# Side-chain replacements in a minibinder against a Rhodothermales HEAT repeat protein

The target is a HEAT repeat domain-containing protein from Rhodothermales, possibly a single domain of it.

Target sequence: MHPLHLRLADSTRGPIGAARDVAAEIAHDSDAFAVVVDGLAHPDEGGRNRSAWALDVATRSYPRRLAPHADALLAVAEADRNGGMLRRLLPSLLSRVPLTPTQARHVTDWALGILDRSRMADQANLLSALAAVALAHPDLAPGIVPRIHVALDHPAPSVRARARRLCARLDRRGLLPDS

Starting minibinder sequence: MKIDLDNVEITEDLFKEMFEILNDDPDEMAKKGKKMSDEEADKYLERLEKIEKLQPKDPRKFAKEVVKLIDE

Backbone model:
């Protein structure tokens, strides 16, 4: 097993473990970065979570580093049946990377397919990822915008507030129909 | 519910439980949310976003903020 995977699986230093140290190490090391992406499929749940946190930290300033790994991220997202911490982080990571049109369609289908059965915080992140897709790929906006509009009436206030922000952004880019 | 998190070890299991509580926003939160103005809902979302940013940064502070949120 790769040394980085062993460090990320180690929970003895608490739930975040080595994730922040690993994030600093991979920020400018493409080979190590790819190893941590592979850690998203780690057999240990803690290892998967800490791999995702390391990627989240490492890519806030350098989101384009995720671009070569978009297919791997989506494969992990589509395989995740449990809806744990990965489901919260993966929409955020996917929304940061420039996607090809094929990848954008896959992200859209995935997010729409799980939206209604996801927990409220996950729904908010999925809506943000969907809006990011619509902004970057306007031809997908007609399939996305109605679901963001439905969220304006969501029972959870955080989801309603998120939907208002996303509608405002889409409107400024001319992607809302006449209203 | 009052939990003294200053002296409790923040284990991986406790951290996951705090994550699940934050994600399991039950009917009570939905009822409270229906009474919120848009401005109150915006402030609530900002608070949740700050709490989420603490999760990888400061596990103890994250857990304390989750407890404060459910006690309100």
């Amino acid at each position: 097993m790769h040394p980085l995977h062993l460090r990320l699986a180690d929970s003895t230093r608490g739930p975040i473990g080595a994730a922040r140290d690993v994030a600093a190490e991979i920020a400018h090391d493409s080979d190590a970065f790819a190893v941590v992406v592979d850690g998203l499929a780690h057999p240990d749940e803690g290892g998967r979570n800490r791999s995702a946190w390391a990627l989240d930290v490492a890519t806030r300033s350098y989101p384009r580093r995720l671009a070569p790994h978009a297919d791997a991220l989506l494969a992990v997202a589509e395989a995740d049946r449990n809806g744990g911490m990965l489901r919260r982080l993966l929409p955020s990571l996917l929304s940061r990377v420039p996607l090809t049109p094929t990848q954008a369609r896959h992200v859209t289908d995935w997010a729409l397919g799980i939206l209604d059965r996801s927990r409220m915080a996950d729904q908010a992140n999925l809506l943000s990822a969907l809006a990011a897709v619509a902004l970057a790929h306007p031809d997908l906006a007609p399939g996305i915008v109605p679901r963001i509009h439905v969220a304006l009436d969501h029972p959870a206030p955080s989801v309603r507030a998120r939907a208002r922000r996303l509608c405002a952004r889409l409107d400024r880019r001319g992607l809302l129909p006449d209203s | 519910m009052k939990i003294d998190l200053d002296n409790v070890e923040i284990t991986e299991d406790l951290f996951k439980e705090m994550f699940e509580i934050l994600n399991d926003d039950p009917d009570e939160m939905a009822k409270k949310g229906k009474k919120m103005s848009d401005e109150e809902a915006d402030k609530y979302l900002e608070r949740l976003e700050k709490i989420e940013k603490l999760q990888p940064k400061d596990p103890r502070k994250f857990a304390k903020e989750v407890v404060k949120l459910i006690d309100e």

All structures and binding effects described here are computed predictions rather than measurements.

## Round 1: Q55M

Model output for Q55M shows improved binding to the target. In the binder's second helix, Gln55 rests against the target's Trp53. Methionine keeps that contact and also reaches the target's Met85, and its flexible, nonpolar chain probably suits this hydrophobic patch better than an amide does. The variant becomes the incumbent.

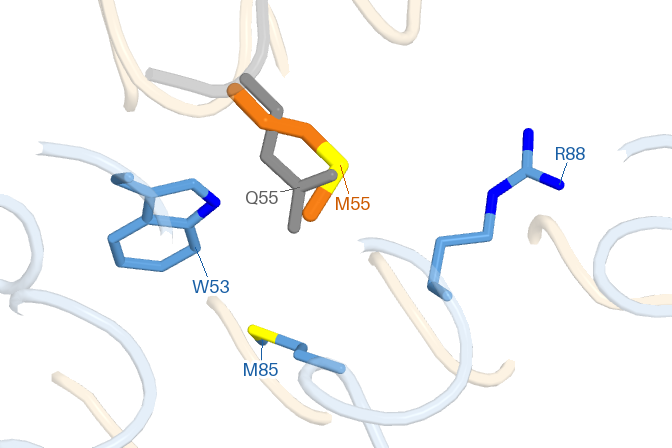
Q55M beside the target's Trp53, Met85 and Arg88, with the old side chain gray, the new one orange and target residues blue. Only one of the repeated predictions is pictured each time, with dashes for its possible hydrogen bonds; the text counts only contacts that most of the models share.

## Round 2: E12D/L22Y/K57E

Given E12D/L22Y/K57E, the model expects better binding than the incumbent's. In the first helix, the shorter Asp12 preserves the salt bridge to the target's Arg50, and Tyr22 grazes the target's Arg88, whereas leucine had no lasting partner. In the second helix, Lys57 only brushed the target's Arg20, while Glu57 pairs with its Arg60.

Elsewhere, the binder's Asp27 gains a backbone hydrogen bond to the target's Met120, and Ala30 meets the target's Ala156, although contacts with its Arg160 and Pro157 lapse. An acid plausibly suits the neighboring arginines better than lysine, but no replacement can be credited individually. All three are carried forward.

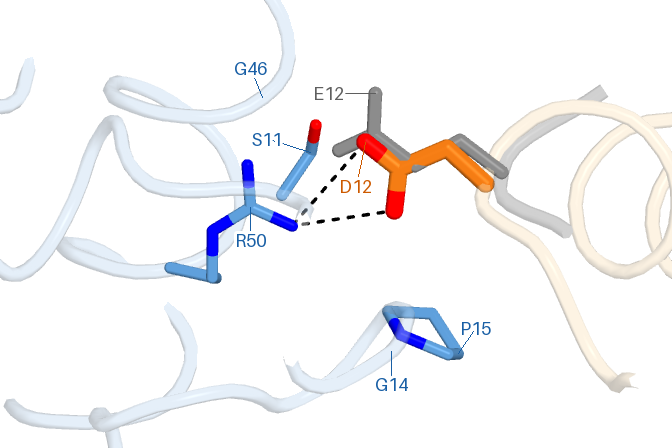
E12D with the target's Arg50, Gly46 and Pro15.

## Round 3: D38R

Our calculations indicate that D38R strongly disfavors complex formation. Asp38, in the binder's second helix, lies against the target's Arg164 and forms a salt bridge and a backbone hydrogen bond with it. Arginine retains the packing and the hydrogen bond but puts like charges side by side, the likely source of the penalty. The incumbent stays.

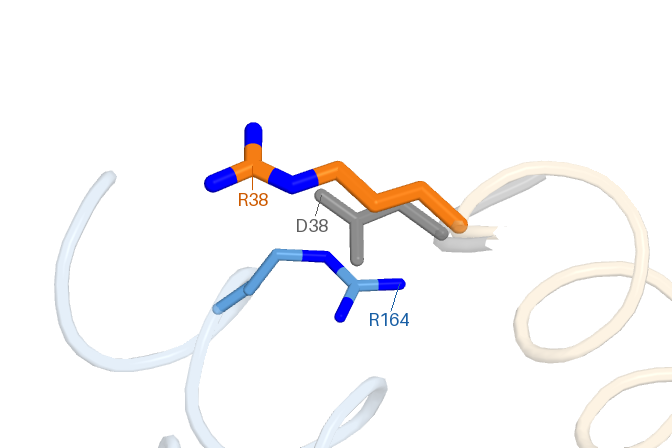
D38R next to the target's Arg164.

## Round 4: K34E

The K34E mutant looks like a step backward in predicted binding and is set aside. Lys34, in the loop between the binder's first two helices, makes only glancing contact with the target's Pro157, and glutamate finds no consistent partner. So small a change in contacts does not explain the result.

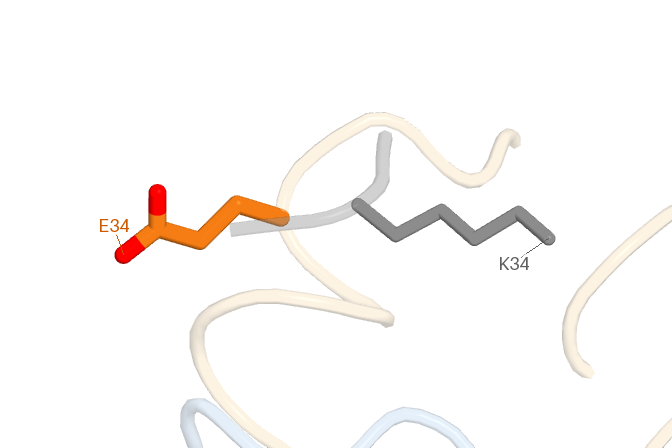
K34E, with no target residue near enough to be drawn.

## Round 5: M29Y/D42V/L48K

The predicted affinity conferred by M29Y/D42V/L48K trails that of the incumbent. In the first helix, Met29 lies against the target's Pro157, whereas tyrosine turns to its Met120 and Pro155. In the second, Val42 gives up the salt bridge to the target's Arg164, and Lys48, like the leucine before it, only skims the surface near the target's Ser158.

The binder's Asn23 shifts its hydrogen bonding from the target's Arg88 to Ala121 and Asp122, and the binder's Asp27 leaves Met120. The lost charge pair may contribute, but the three effects cannot be separated. None of the replacements is kept.

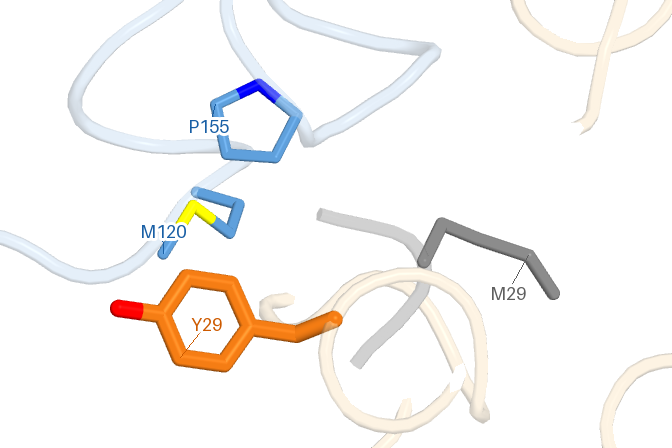
M29Y near the target's Met120 and Pro155, with the old binder superimposed on the new pose.

## Round 6: F19S

For F19S, the model reports impaired binding. The ring of Phe19, in the binder's first helix, covers the target's Gly84, Met85 and Arg88. Serine is left with a backbone hydrogen bond to Arg88. The binder's Tyr22 settles against that arginine, but its Glu20, Asp27 and Ala30 lose contacts with the target's Arg119, Met120 and Ala156, respectively. So small a side chain may unsettle this stretch of helix, and Phe19 is retained.

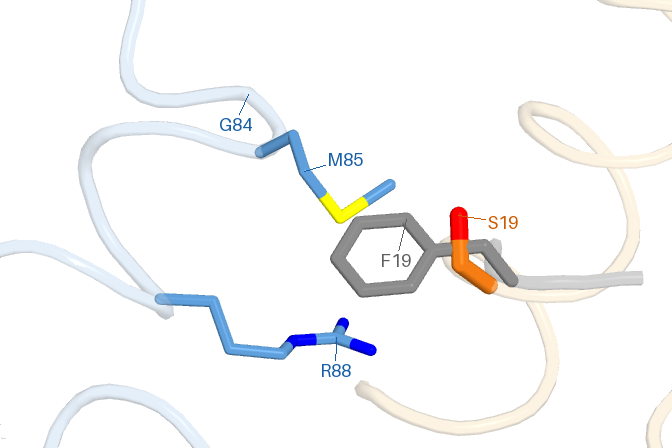
F19S facing the target's Gly84, Met85 and Arg88.

## Round 7: E20R/Y44Q/E57Q

With E20R/Y44Q/E57Q, binding is expected to diminish. Arginine at position 20 of the first helix forfeits the salt bridge to the target's Arg119. In the second helix, Gln44 makes lighter contact with the target's Ser158 than tyrosine does, and Gln57 trades the pairing with its Arg60 for a faint contact with its Arg20. Removing acids from beside an arginine-rich surface is a plausible cause, though the smaller residue at 44 may share the responsibility. The incumbent is unchanged.

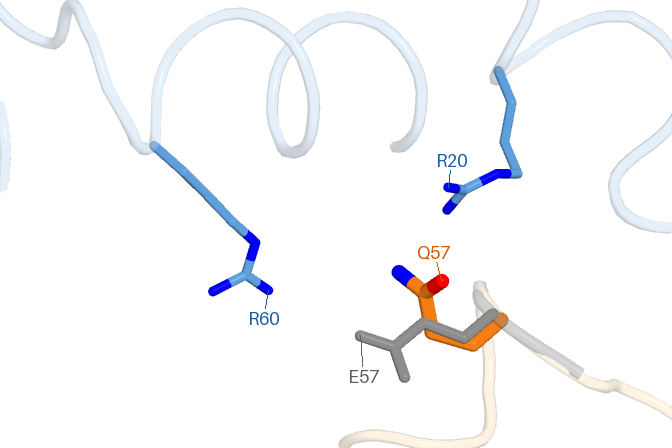
E57Q with the target's Arg20 and Arg60.

## Round 8: M29F

The calculations indicate that M29F disfavors the complex, so it is not adopted. Phenylalanine leaves the target's Pro157 for its Met120. The binder's Asp27 loses its hold on Met120, and its Asp24 loses a salt bridge to the target's Arg119, despite restored contacts with the target's Arg160 and Pro157. Tyrosine at this position accompanies the same loss at Asp27, suggesting that a ring competes for the space around Met120.

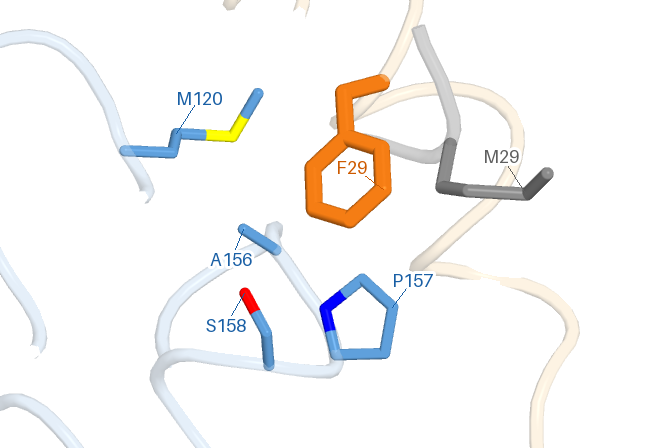
M29F among the target's Met120, Ala156, Pro157 and Ser158.

## Round 9: F19Q

In the predictions, F19Q comes out about even with the incumbent, which remains in place. Glutamine keeps only a light contact with the target's Met85 from the patch that the ring covers. The binder's Phe15 also loses Met85, and its Glu49 loses a salt bridge to the target's Arg162. The contacts do not account for this tolerance. Taken with F19S, the result suggests that position 19 needs some length or bulk, but not necessarily a ring.

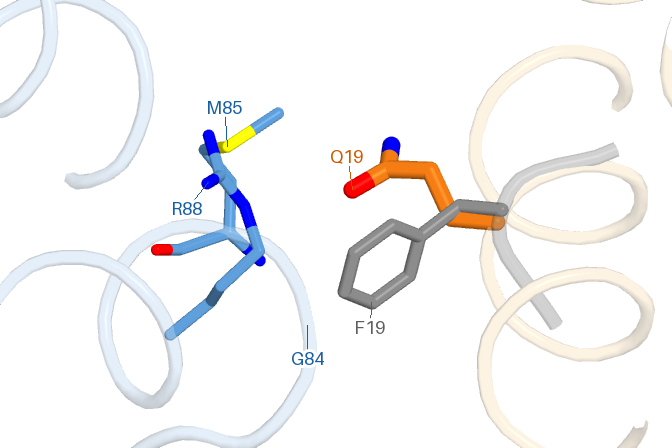
F19Q facing the target's Gly84, Met85 and Arg88.

## Round 10: E52Q

The computed affinity of E52Q falls far below the incumbent's. Glu52, in the binder's second helix, lies along the target's Arg88 and forms a salt bridge with it. Glutamine, almost identical in shape, keeps the packing but lacks the charge, which points to the ion pair as the important feature. The binder's Asp24 and Asp27 also lose their contacts with the target's Arg119 and Met120. Glu52 is retained.

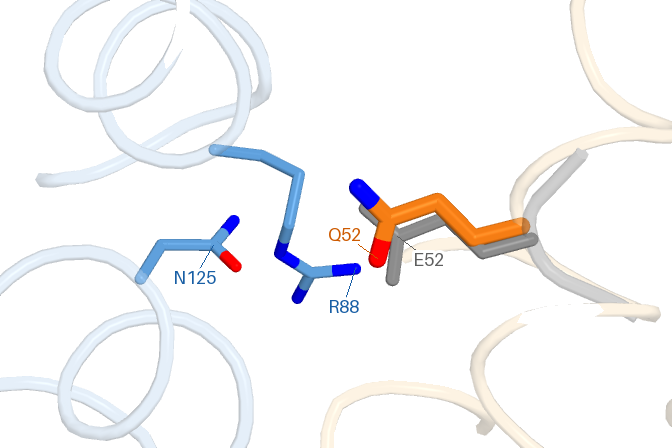
E52Q near the target's Arg88 and Asn125.

## Round 11: A41Y

Model output for A41Y shows severely impaired binding. Ala41, in the binder's second helix, sits against the target's Pro157. With tyrosine there, the model cannot place the binder reliably, so no new contacts can be assigned. A reasonable inference is that the gap admits a methyl group but not an aromatic ring. The variant is discarded.

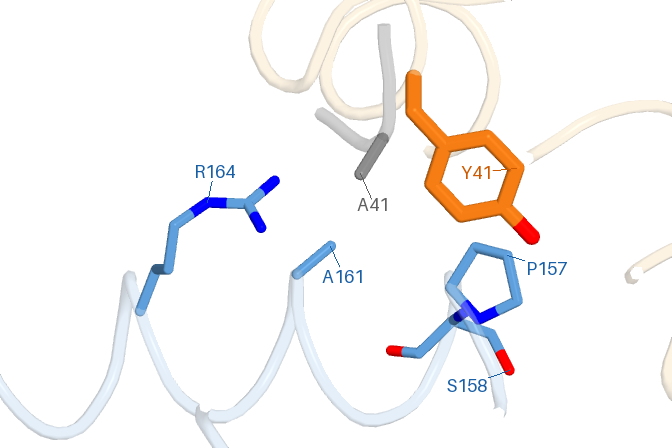
A41Y with the target's Pro157, Ser158, Ala161 and Arg164.

## Round 12: D42N

Given D42N, the model expects weaker binding, and the incumbent stands. The binder's Asp42 forms a salt bridge with the target's Arg164, while asparagine instead hydrogen-bonds to its Arg165. Since the two side chains are similar in size, the charge probably matters. This agrees with the decline in round 5, where valine removes the same bridge.

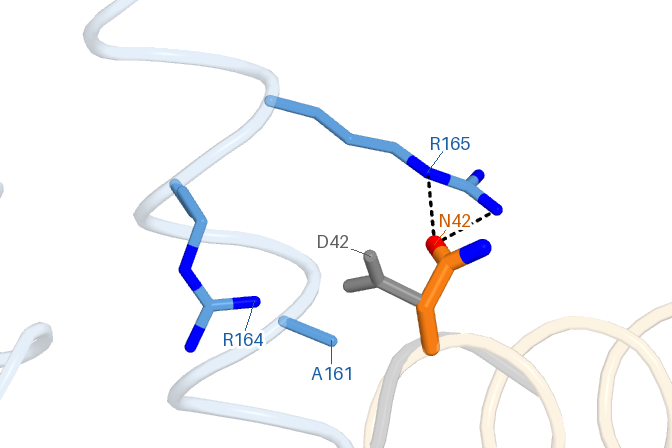
D42N beside the target's Ala161, Arg164 and Arg165.

## Round 13: I70V

Our calculations indicate that I70V favors complex formation. Position 70 lies in the binder's third helix, and neither isoleucine nor valine engages the target consistently. Elsewhere, the binder's Pro26 meets the target's Ala121, its Met29 eases away from the target's Pro157, and its Glu49 loses the bridge to the target's Arg162. These shifts offer no clear explanation, and any effect is presumably indirect. The variant becomes the incumbent.

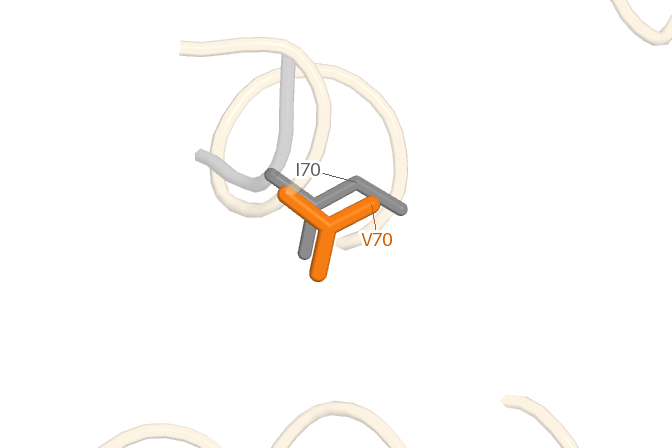
I70V, with no target residue within drawing range.

## Round 14: D38R

On the new incumbent, D38R looks like a setback in predicted binding and is not kept. Arg38 again retains the packing and backbone hydrogen bond with the target's Arg164 while replacing attraction with like-charge proximity. The binder's Glu49 regains the target's Arg162, and its Pro26 leaves the target's Ala121. The penalty is smaller than in round 3 but has the same direction.

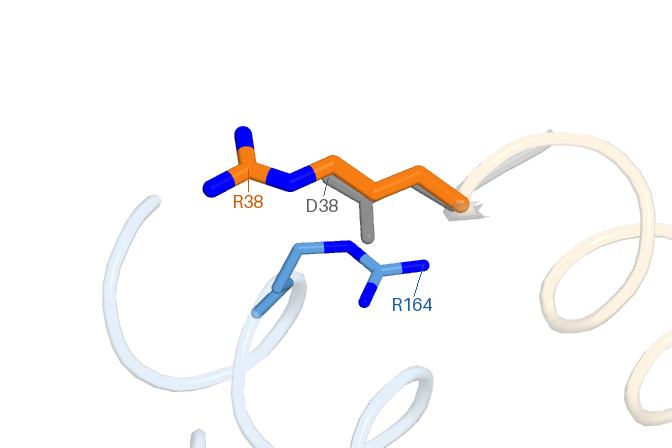
D38R and the target's Arg164, in the binder carrying Val70.

## Round 15: D24N/E28D/D38R

The modelled affinity conferred by D24N/E28D/D38R roughly equals that of the incumbent, which stays. In the first helix, Asn24 turns a salt bridge with the target's Arg119 into a hydrogen bond, and position 28 has no regular partner with either acid. Arg38 still faces the like charge of the target's Arg164. The contacts do not show why this combination escapes a penalty, but the cost of D38R evidently depends on the surrounding sequence.

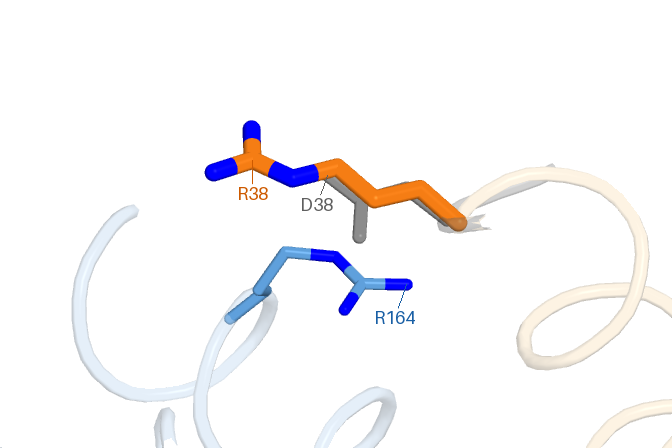
D38R, as part of the triple replacement, beside the target's Arg164.

## Round 16: E20M/N23P/M29R

For E20M/N23P/M29R, all in the first helix, the model reports much poorer binding. Met20 keeps packing and a backbone hydrogen bond with the target's Arg119 but cannot form the salt bridge. Pro23 loses asparagine's hydrogen bond to the target's Arg88 and its contact with Arg119. Arg29 lies more fully against the target's Pro157 than methionine does.

The binder's Asp24 and Pro26 change partners, and its Asp27 loses the hydrogen bond to the target's Met120. Proline lacks a backbone amide hydrogen and may distort the helix, though its effect is not isolated from the charge changes. The incumbent is retained.

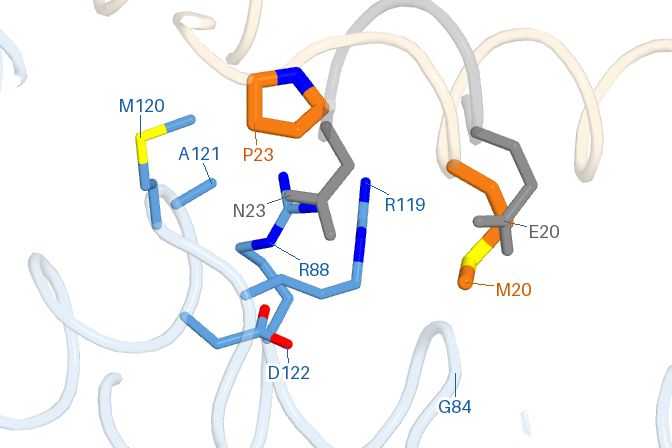
N23P and E20M near the target's Arg88, Arg119, Met120 and Ala121.

## Round 17: P26A

With P26A, expected binding is essentially unaltered. Pro26, in the binder's first helix, rests on the target's Ala121, whereas alanine just reaches its Met120. The binder's Asp27, Met29 and Gly33 gain contacts with the target's Arg119, Pro157 and Arg160, respectively, which may offset the loss. The incumbent keeps its proline.

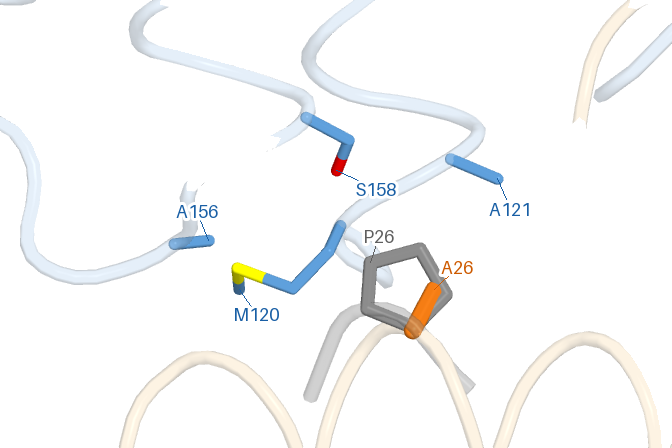
P26A with the target's Met120, Ala121, Ala156 and Ser158.

## The final design

The best design is the round 13 variant, E12D/L22Y/Q55M/K57E/I70V. It is predicted to bind far better than the starting minibinder, and its interface is modelled with confidence.

Final sequence: MKIDLDNVEITDDLFKEMFEIYNDDPDEMAKKGKKMSDEEADKYLERLEKIEKLMPEDPRKFAKEVVKLVDE

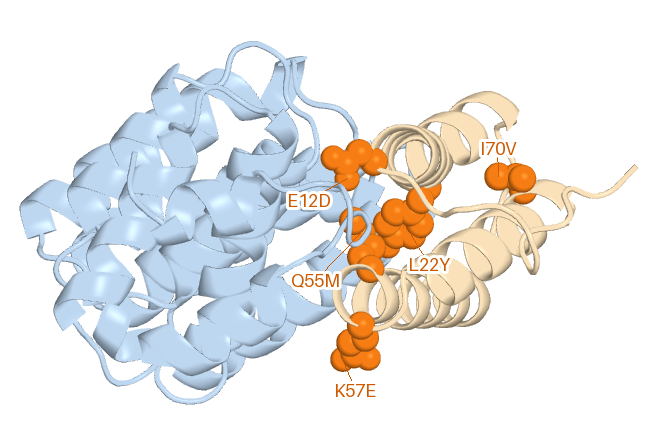
The final complex, with the target pale blue, the binder pale orange and side chains that differ from the start as orange spheres.

## What the target asks of a binder

The predictions favor acidic side chains facing the target's arginines. The clearest cases are the binder's Glu52 against Arg88 and its Asp42 against Arg164, where even the corresponding amides fare worse. The binder's Asp38 is also preferred to arginine beside Arg164, although this depends on context. Its Asp12, Glu20 and Glu49 pair with the target's Arg50, Arg119 and Arg165, but are not tested alone.

The favored nonpolar contacts are matched to the available space. The binder's Ile10, Phe15, Pro56 and Pro59, none of them varied, cover the target's Pro15, Ile16 and Trp53. Binder position 19 accepts phenylalanine or glutamine near the target's Met85, and position 41 appears to need a small residue against the target's Pro157. Methionine is preferred to glutamine at binder position 55, and glutamate at 57 belongs to a favored combination, though neither is among the main contacts of the final model. Valine at 70 helps without touching the target.

The predictions argue against neutralizing the binder's acids at 42 and 52, placing aromatic rings at 29 or 41, shrinking 19 to serine, and introducing glutamate at 34. With less certainty, they also discourage proline at 23 and loss of the acid at 20.